Side-chain changes in a minibinder against a lytic murein transglycosylase

The site on this lytic murein transglycosylase from Gammaproteobacteria posed a mixed chemical problem. Its strands exposed nonpolar side chains among polar ones, and the surrounding loops placed acids and bases close together. A binder had to cover the nonpolar surface while accommodating charges of both signs.

Target sequence: MADGNSRVFDIHLGTTTFKQAQQAFNIYAKTAIFSQENQAASVEAYFDSINLGGLSAKVVLNLSVADDAIPAMQDHATEAKLQPSGARRYMLHSDDQAQLLDAPINTITYIPSVKLNEDMLINRFGVAEKVEQATNQPNTIIWHYPKIGLSIRLSPEDKTVLEYSTIN

Starting binder, a helical design of 64 residues: MGDYELKMLELKFFADMYFRAMRNGSREERREAAKSFFSFFDRMVKYFPGFKDSEKYREYKKYI

Here is the predicted structure of the unmutated complex.
Amino acid sequence: MADGNSRVFDIHLGTTTFKQAQQAFNIYAKTAIFSQENQAASVEAYFDSINLGGLSAKVVLNLSVADDAIPAMQDHATEAKLQPSGARRYMLHSDDQAQLLDAPINTITYIPSVKLNEDMLINRFGVAEKVEQATNQPNTIIWHYPKIGLSIRLSPEDKTVLEYSTIN
Amino acid sequence: MGDYELKMLELKFFADMYFRAMRNGSREERREAAKSFFSFFDRMVKYFPGFKDSEKYREYKKYI
């Protein structure tokens, strides 16, 4: 009842592996490493289109990978592209991609194809514990649900973005 | 993934909806998809200066 979301997504952050997510979504994702100065590198898996109850969504997973393993994956990468953001995106060697299948998932970002209105979100998640204005995006607000590790970005004209993170 | 990279995923959604509407959409669907895509593209240009140097800017600009 209270975990109806967990059945649809069936991902337990910190426990569910990348392989299990691909099996649950019945689709393969593309993996990459993003690195930027003064930030820890992130290992990410991207699903371009997932059908969730008849609605498509884009999904990004952040994978838990030991920090000392990341430099080797970067050295083996087949390509490293500088992004307009200043981040560098590494296209991983296939052997490294295979190693990532056992990595646990620590963050999920969902971008639904349809814009979710506030009433739908309140009916599903309740009233947010904290609301703030997004930095440098004056028409974007962020609803925080820290007890379930959820943040929702809402904008009049942009897509709704839901991000689930581990709670410590 | 940072704000820019996330916005690029959103841009792809708007673009895909636009192309689908142009191929198979009603007049109203085409109008709404174009409006959303063009507006989001313009906001990308406004808020992310490096976007104009990207391959996606060059690709999508042709339709705008």
């Amino acid at each position: 009842m209270a975990d109806g979301n967990s059945r649809v997504f069936d991902i337990h952050l910190g426990t569910t592996t990348f392989k299990q997510a691909q099996q649950a979504f019945n689709i393969y994702a593309k993996t990459a490493i993003f690195s930027q100065e003064n930030q820890a590198a992130s290992v990410e898996a991207y699903f371009d289109s997932i059908n969730l109850g008849g609605l498509s969504a884009k999904v990004v997973l952040n994978l838990s990978v030991a920090d000392d393993a990341i430099p080797a994956m970067q050295d083996h990468a087949t390509e490293a592209k500088l992004q307009p953001s200043g981040a560098r995106r590494y296209m991983l060697h296939s052997d490294d991609q295979a190693q990532l299948l056992d990595a646990p998932i620590n963050t999920i970002t969902y971008i639904p194809s349809v814009k979710l209105n506030e009433d739908m979100l309140i009916n599903r998640f309740g009233v947010a514990e904290k609301v703030e204005q997004a930095t440098n995006q004056p028409n974007t607000i962020i609803w925080h649900y820290p007890k379930i590790g959820l943040s929702i970005r809402l904008s009049p004209e942009d897509k709704t973005v839901l991000e689930y993170s581990t709670i410590n | 993934m940072g704000d820019y990279e996330l916005k690029m995923l959103e841009l792809k959604f708007f673009a895909d909806m636009y192309f689908r509407a142009m191929r198979n959409g009603s007049r109203e669907e085409r109008r709404e998809a174009a409006k959303s895509f063009f507006s989001f593209f313009d906001r990308m240009v406004k808020y992310f200066p490096g976007f104009k140097d990207s391959e996606k800017y060059r690709e999508y600009k042709k339709y705008i």

All structures and binding effects described here were computed, and none was measured. Each variant was made from the baseline, meaning the best design up to that point, and compared with it.

In the model, E to M at position 10 appeared to leave the binder much worse at binding. E10, in the binder's first helix, had rested against target K159 and hydrogen-bonded to its backbone, despite the nearby negative charge of target D158. The variant had no reliable bound structure. Methionine removed the repulsion, but the hydrogen bond was probably worth more.

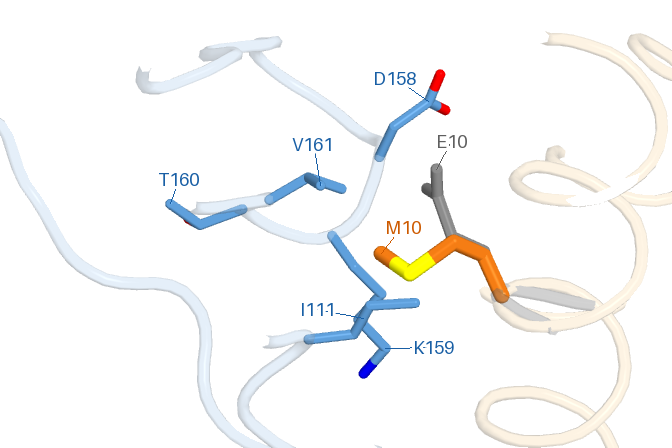
E to M at position 10 on the baseline's pose, with the old side chain gray, the new one orange, and target residues including D158 and K159 blue. Throughout, dashed lines are the polar contacts of just the one model drawn; the discussion ignores those that don't recur across predictions.

The binder bearing L to F at position 9 was predicted to stick far less well than the baseline. L9, also in the first helix, had lain against target Y46 and I111 on the strands. The model could not place the variant with confidence. Since both side chains are nonpolar, the size or flat shape of the ring was the likelier problem.

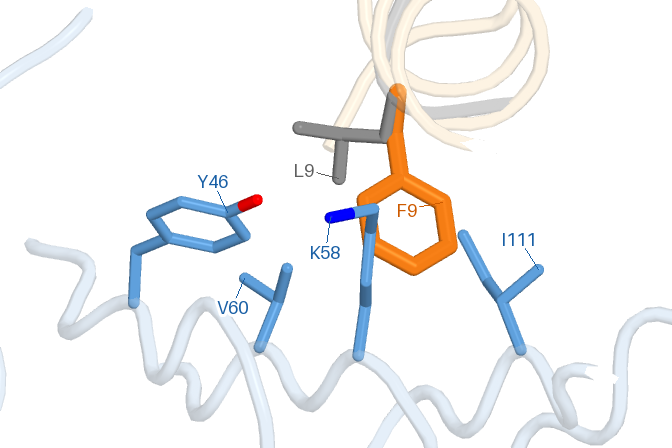
L to F at position 9 on the baseline's pose, beside target Y46, K58, V60 and I111.

Once Y to Q at position 4 was introduced, the design became a much weaker binder in the prediction. Near the start of the first helix, Y4 had covered target loop residues P84 and S85. No dependable complex emerged with glutamine. Aromatic rings stack well against proline, and a flexible amide presumably could not supply the same surface.

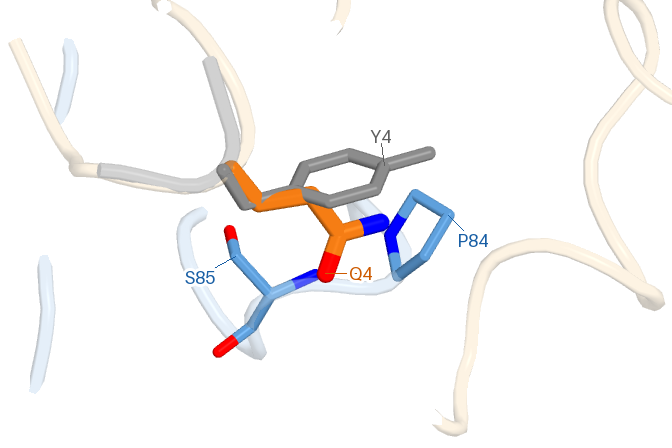
Y to Q at position 4 on the baseline's pose, beside target P84 and S85.

Engineered into the baseline, the E to D mutation at position 5 greatly loosened predicted binding. Binder E5 had leaned on target F34 and hydrogen-bonded to target S85. The variant's placement was uncertain. Aspartate kept the charge but was one methylene shorter, which suggested that reach mattered here.

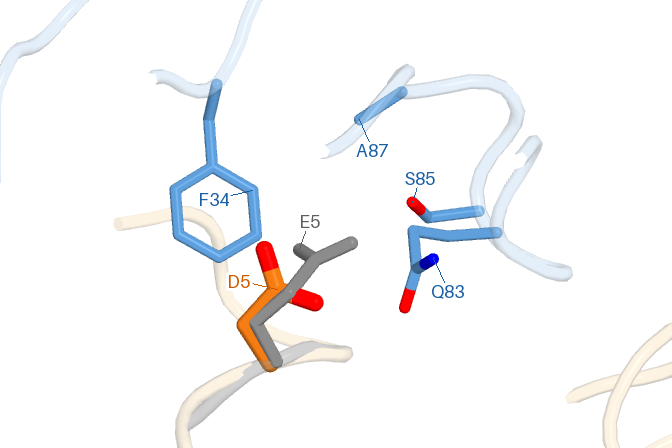
E to D at position 5 on the baseline's pose, among target F34, Q83, S85 and A87.

Next came D to E at position 16, which improved computed binding. Binder D16, farther along the first helix, had sat near the like charge of target D48. Glutamate remained close to that acid but also formed a salt bridge with target K58. The extra methylene apparently brought a compensating positive charge within reach. This variant became the baseline.

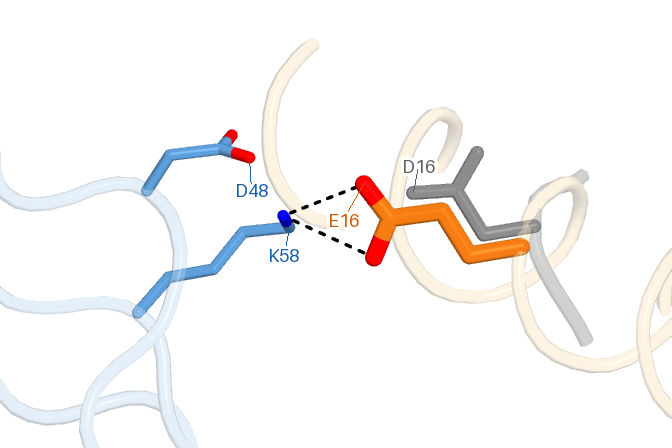
D to E at position 16, with target D48 and K58.

F to Y at position 51 rendered the binder neither more nor less potent in the prediction. This residue, in the third helix, only grazed target P84 before and after the mutation. The added hydroxyl seemed to have little to act on, and the baseline kept F51.

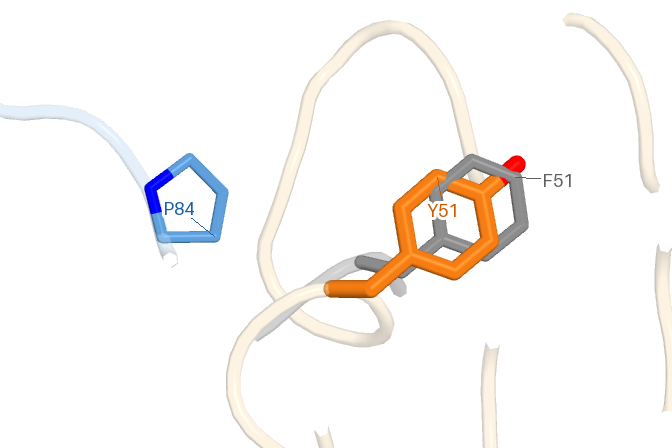
F to Y at position 51, with target P84.

In the model, D to Y at position 3 appeared to leave the binder far worse at binding. Binder D3 had formed a salt bridge with target R153 in the starting design, although in the current baseline it merely brushed target Q137. The tyrosine variant had no trustworthy pose. So light a contact did not explain the loss, though an acid near the arginine may still have helped.

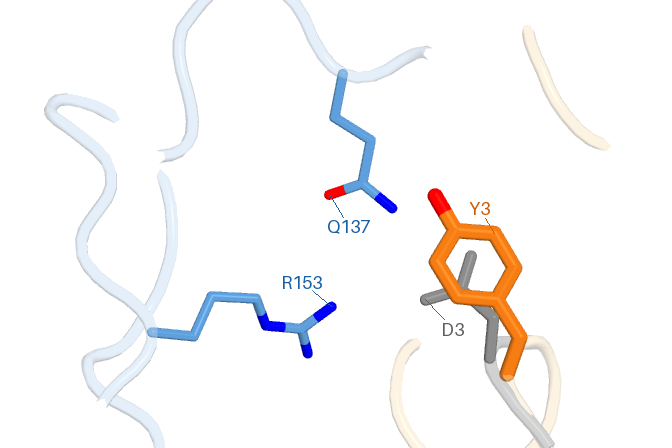
D to Y at position 3 on the baseline's pose, near target Q137 and R153.

The binder bearing F to K at position 14 was expected to stick much more poorly than the baseline. F14, in the first helix, had lain across target D158 and K159. Lysine might in principle have paired with the aspartate, but no convincing complex resulted. Losing the ring's surface and putting a positive charge beside target K159 were both plausible costs.

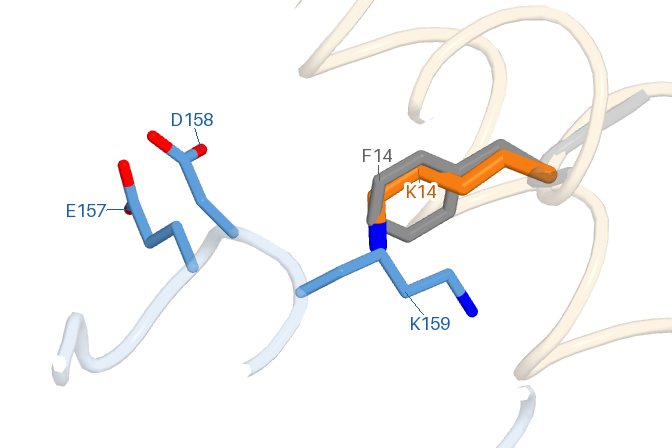
F to K at position 14 on the baseline's pose, beside target E157, D158 and K159.

Once E to L at position 10 and F to I at position 13 were introduced together, predicted binding became far weaker. In this baseline, binder E10 had a salt bridge to target R153 as well as its hydrogen bond to the target K159 backbone. Binder F13 had spread over target A57, K58, I111, P112, S113 and K159. The variant could not be reliably positioned. Leucine could make neither of the polar interactions, echoing the methionine result, but the isoleucine's share could not be separated.

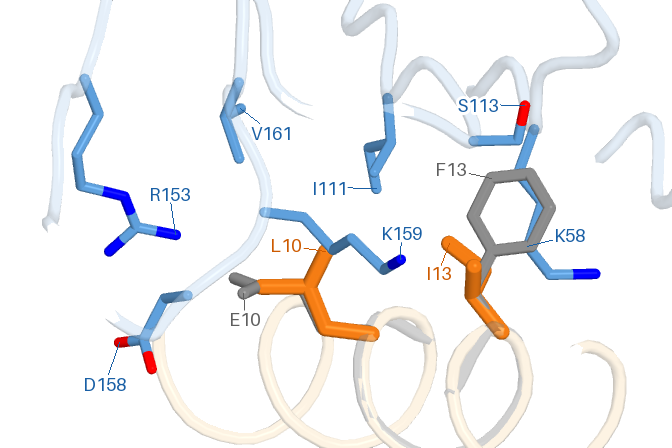
E to L at position 10 and F to I at position 13 on the baseline's pose, with target K58, I111, R153 and K159.

Built into the baseline, the F to Y mutation at position 14 loosened modelled binding. Tyrosine stayed against target K159 and gained a hydrogen bond to the backbone of target E157, but gave up the packing against target D158. Binder R43, in the second helix, also lost its own hydrogen bond to that E157 backbone. The hydroxyl may therefore have just replaced an existing bond at the price of a poorer fit.

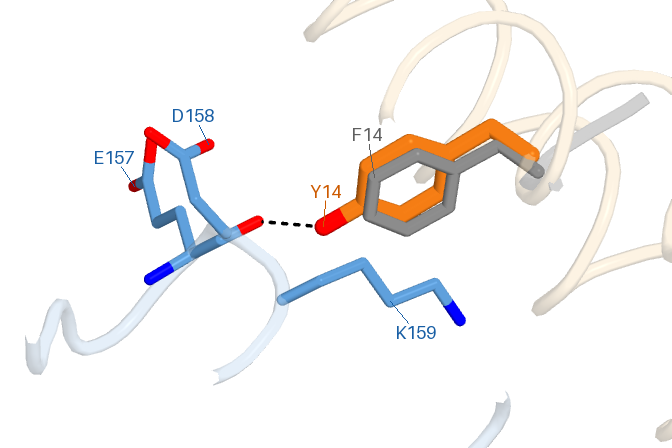
F to Y at position 14, with target E157, D158 and K159.

Another variant carried E to L at position 5, which sharply worsened predicted binding. The model gave no dependable arrangement for it. Leucine could conceivably have covered target F34, but its side chain could not hydrogen-bond to target S85. Together with the aspartate result, this suggested that the position needed both length and a polar tip.

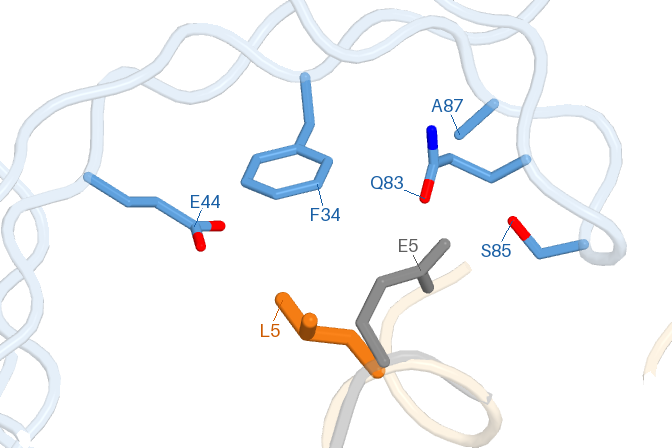
E to L at position 5 on the baseline's pose, among target F34, E44, Q83 and S85.

D to L at position 3 rendered the binder much less potent in the calculation. Its bound position was unresolved, and the aspartate's faint contact with target Q137 again offered little explanation. Leucine and tyrosine both removed a negative charge near target R153. Acids also tend to stabilize the start of a helix, so the cost may have lain partly within the binder.

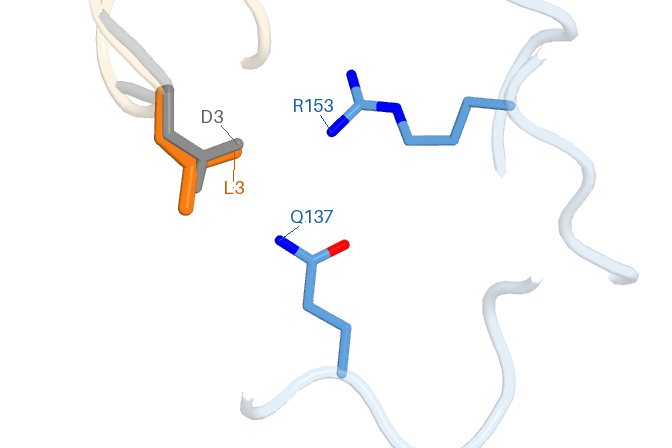
D to L at position 3 on the baseline's pose, near target Q137 and R153.

In the model, L to T at position 9 appeared to leave the binder far poorer at binding. No credible pose was found. Threonine is shorter, more polar and less suited to a helix, and it probably could not cover target Y46 and I111 as leucine had. Both a larger and a smaller side chain had now fared badly here, pointing to a preference for leucine's shape.

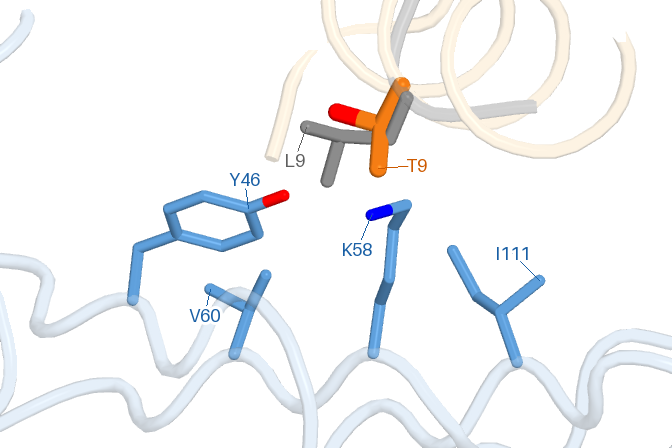
L to T at position 9 on the baseline's pose, beside target Y46, K58, V60 and I111.

The binder bearing L to H at position 9 and F to D at position 13 was predicted to stick less well than the baseline. Binder H9 touched target Y46 and K58, losing leucine's contact with target I111. Binder D13 exchanged the ring's broad packing for a salt bridge with target K58, close to the like charge of target D48. The whole binder shifted: its M1 left target V60 for F34 and Y46, its L6 lost target V161, and its E10 moved away from target D158. The new interactions apparently did not repay the lost nonpolar contact, though neither mutation could be blamed alone.

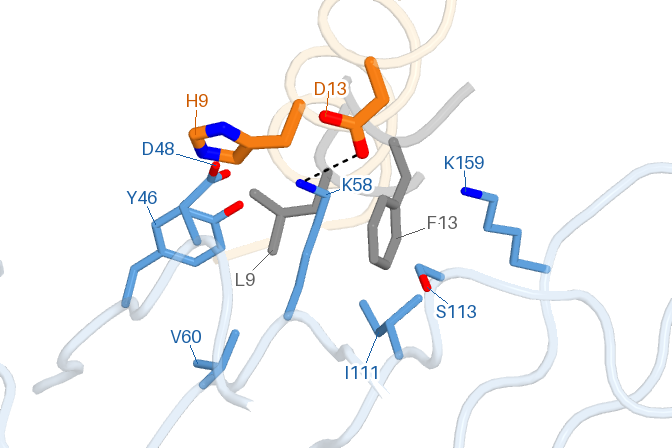
L to H at position 9 and F to D at position 13, with target Y46, D48, K58 and I111.

Once L to F at position 9 and F to L at position 13 were introduced, the design became a far weaker binder in the model. The swap preserved the composition of the nonpolar pair that had met target I111, yet yielded no reliable complex. Phenylalanine at position 9 had already been very costly alone, so the result said little about leucine at position 13.

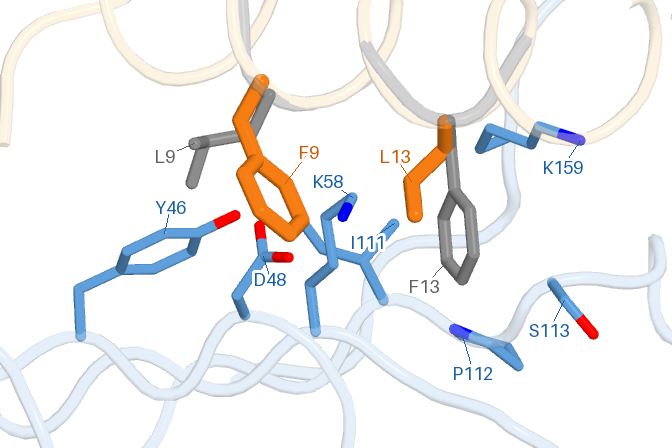
L to F at position 9 and F to L at position 13 on the baseline's pose, with target Y46, K58, I111 and S113.

Engineered into the baseline, the M to D mutation at position 17 tightened predicted binding. Methionine, in the first helix, had scarcely reached target K159, whereas aspartate formed a salt bridge with it. Binder residues 10, 13 and 14 already lay against this lysine, and giving its charged tip a partner probably accounted for the gain. The new baseline carried both E16 and D17.

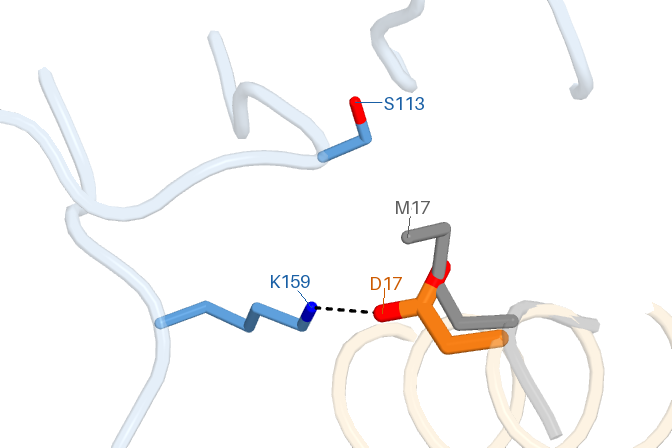
M to D at position 17, with target S113 and K159.

Next came E to F at position 10 with D to N at position 17, which together greatly worsened computed binding. The bound arrangement was uncertain. Phenylalanine could not reproduce glutamate's hydrogen bond to the target K159 backbone, and neutral asparagine could not keep the salt bridge to that lysine. Their effects were not isolated, but every variant lacking binder E10 had fared very badly.

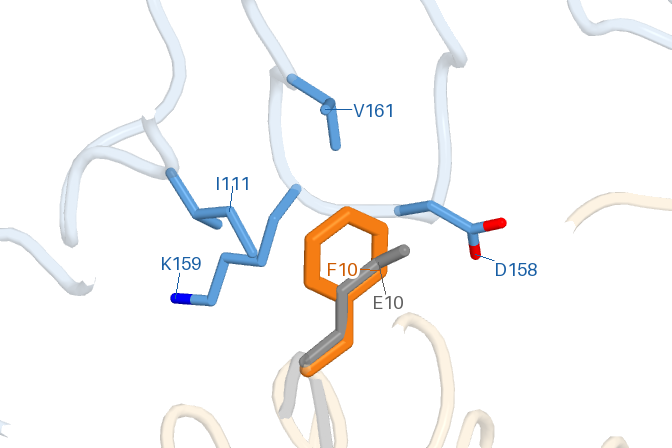
E to F at position 10 on the baseline's pose, among target I111, D158, K159 and V161.

L to F at position 6 and R to P at position 43 rendered the binder far less potent in the prediction. Binder L6 had nestled against target I111 and V161, while binder R43 had formed salt bridges with target E157 and D158. The model settled on no secure placement. The ring may have crowded the strands, and proline removed a positive charge and may have disrupted the second helix. Either could have been responsible.

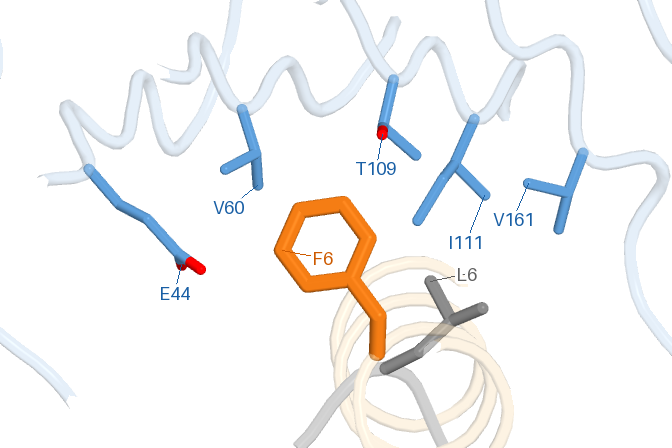
L to F at position 6 on the baseline's pose, among target V60, T109, I111 and V161.

In the model, D to E at position 3 with F to L at position 13 appeared to leave the binder far better at binding. Where aspartate had only skimmed target Q137, binder E3 hydrogen-bonded to it and formed a salt bridge with target R153. Binder L13 kept the contacts with target K58, I111, S113 and K159, while releasing A57 and P112. Elsewhere, binder M1 gained contact with target T109, and binder L9 with target K58. The longer acid may have reached its partners more easily, and the smaller leucine may have let the helix settle, but neither mutation was tested alone. Both were kept.

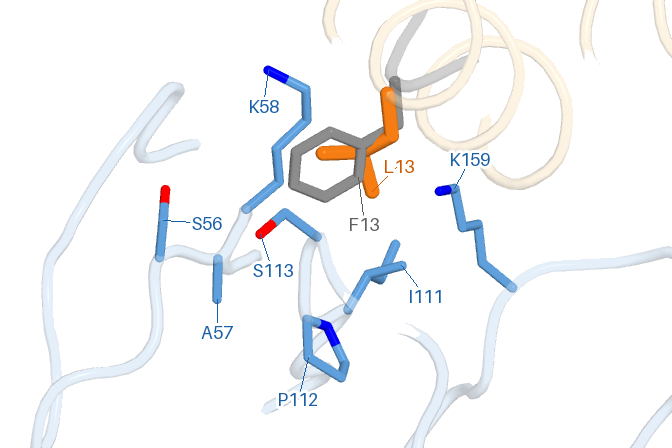
F to L at position 13, with target A57, K58, I111, P112, S113 and K159.

That variant was the best overall, with predicted binding far better than that of the starting design. It carried D to E at position 3, F to L at position 13, D to E at position 16 and M to D at position 17.

Final sequence: MGEYELKMLELKLFAEDYFRAMRNGSREERREAAKSFFSFFDRMVKYFPGFKDSEKYREYKKYI

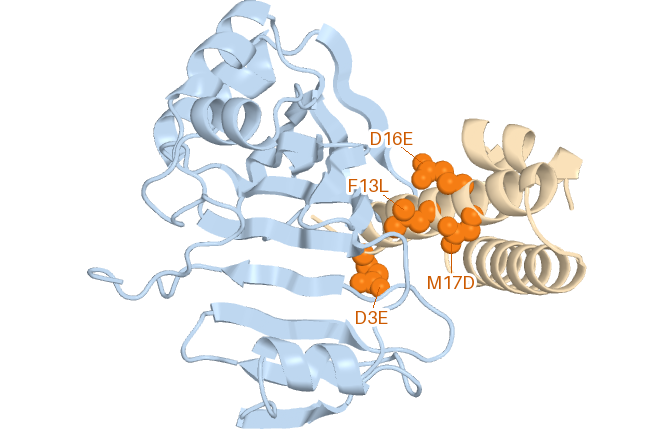
The whole final complex, with the target pale blue, the binder pale orange, and side chains that differ from the start as orange spheres.

The predictions favored a first helix that laid moderately sized nonpolar side chains on the target's strands. Binder leucines at positions 6, 9 and 13 surrounded target I111, with the clearest evidence for leucine at position 9. Rings suited the loops, with binder Y4 against target P84 and S85, and binder F14 against target D158 and K159.

Around that core, the predictions favored acids with enough reach to meet a partner. Binder E3 met target Q137 and R153, binder E10 the backbone of target K159, binder E16 target K58, and binder D17 the charged end of target K159. Glutamate was also preferred at position 5, against target F34, although its hydrogen bond to target S85 was absent from the final model. From the second helix, binder F40 and R43 met the target's acidic loop.

The predictions argued against enlarging or shrinking binder L9, replacing the acids at positions 3, 5 or 10 with nonpolar or aromatic side chains, shortening the acid at position 5, and giving up the rings at positions 4 and 14. They favored keeping an acid near a like charge when it had a good partner of its own, as at positions 10 and 16, and avoiding a new hydrogen bond that came at the expense of existing contacts, as with tyrosine at position 14.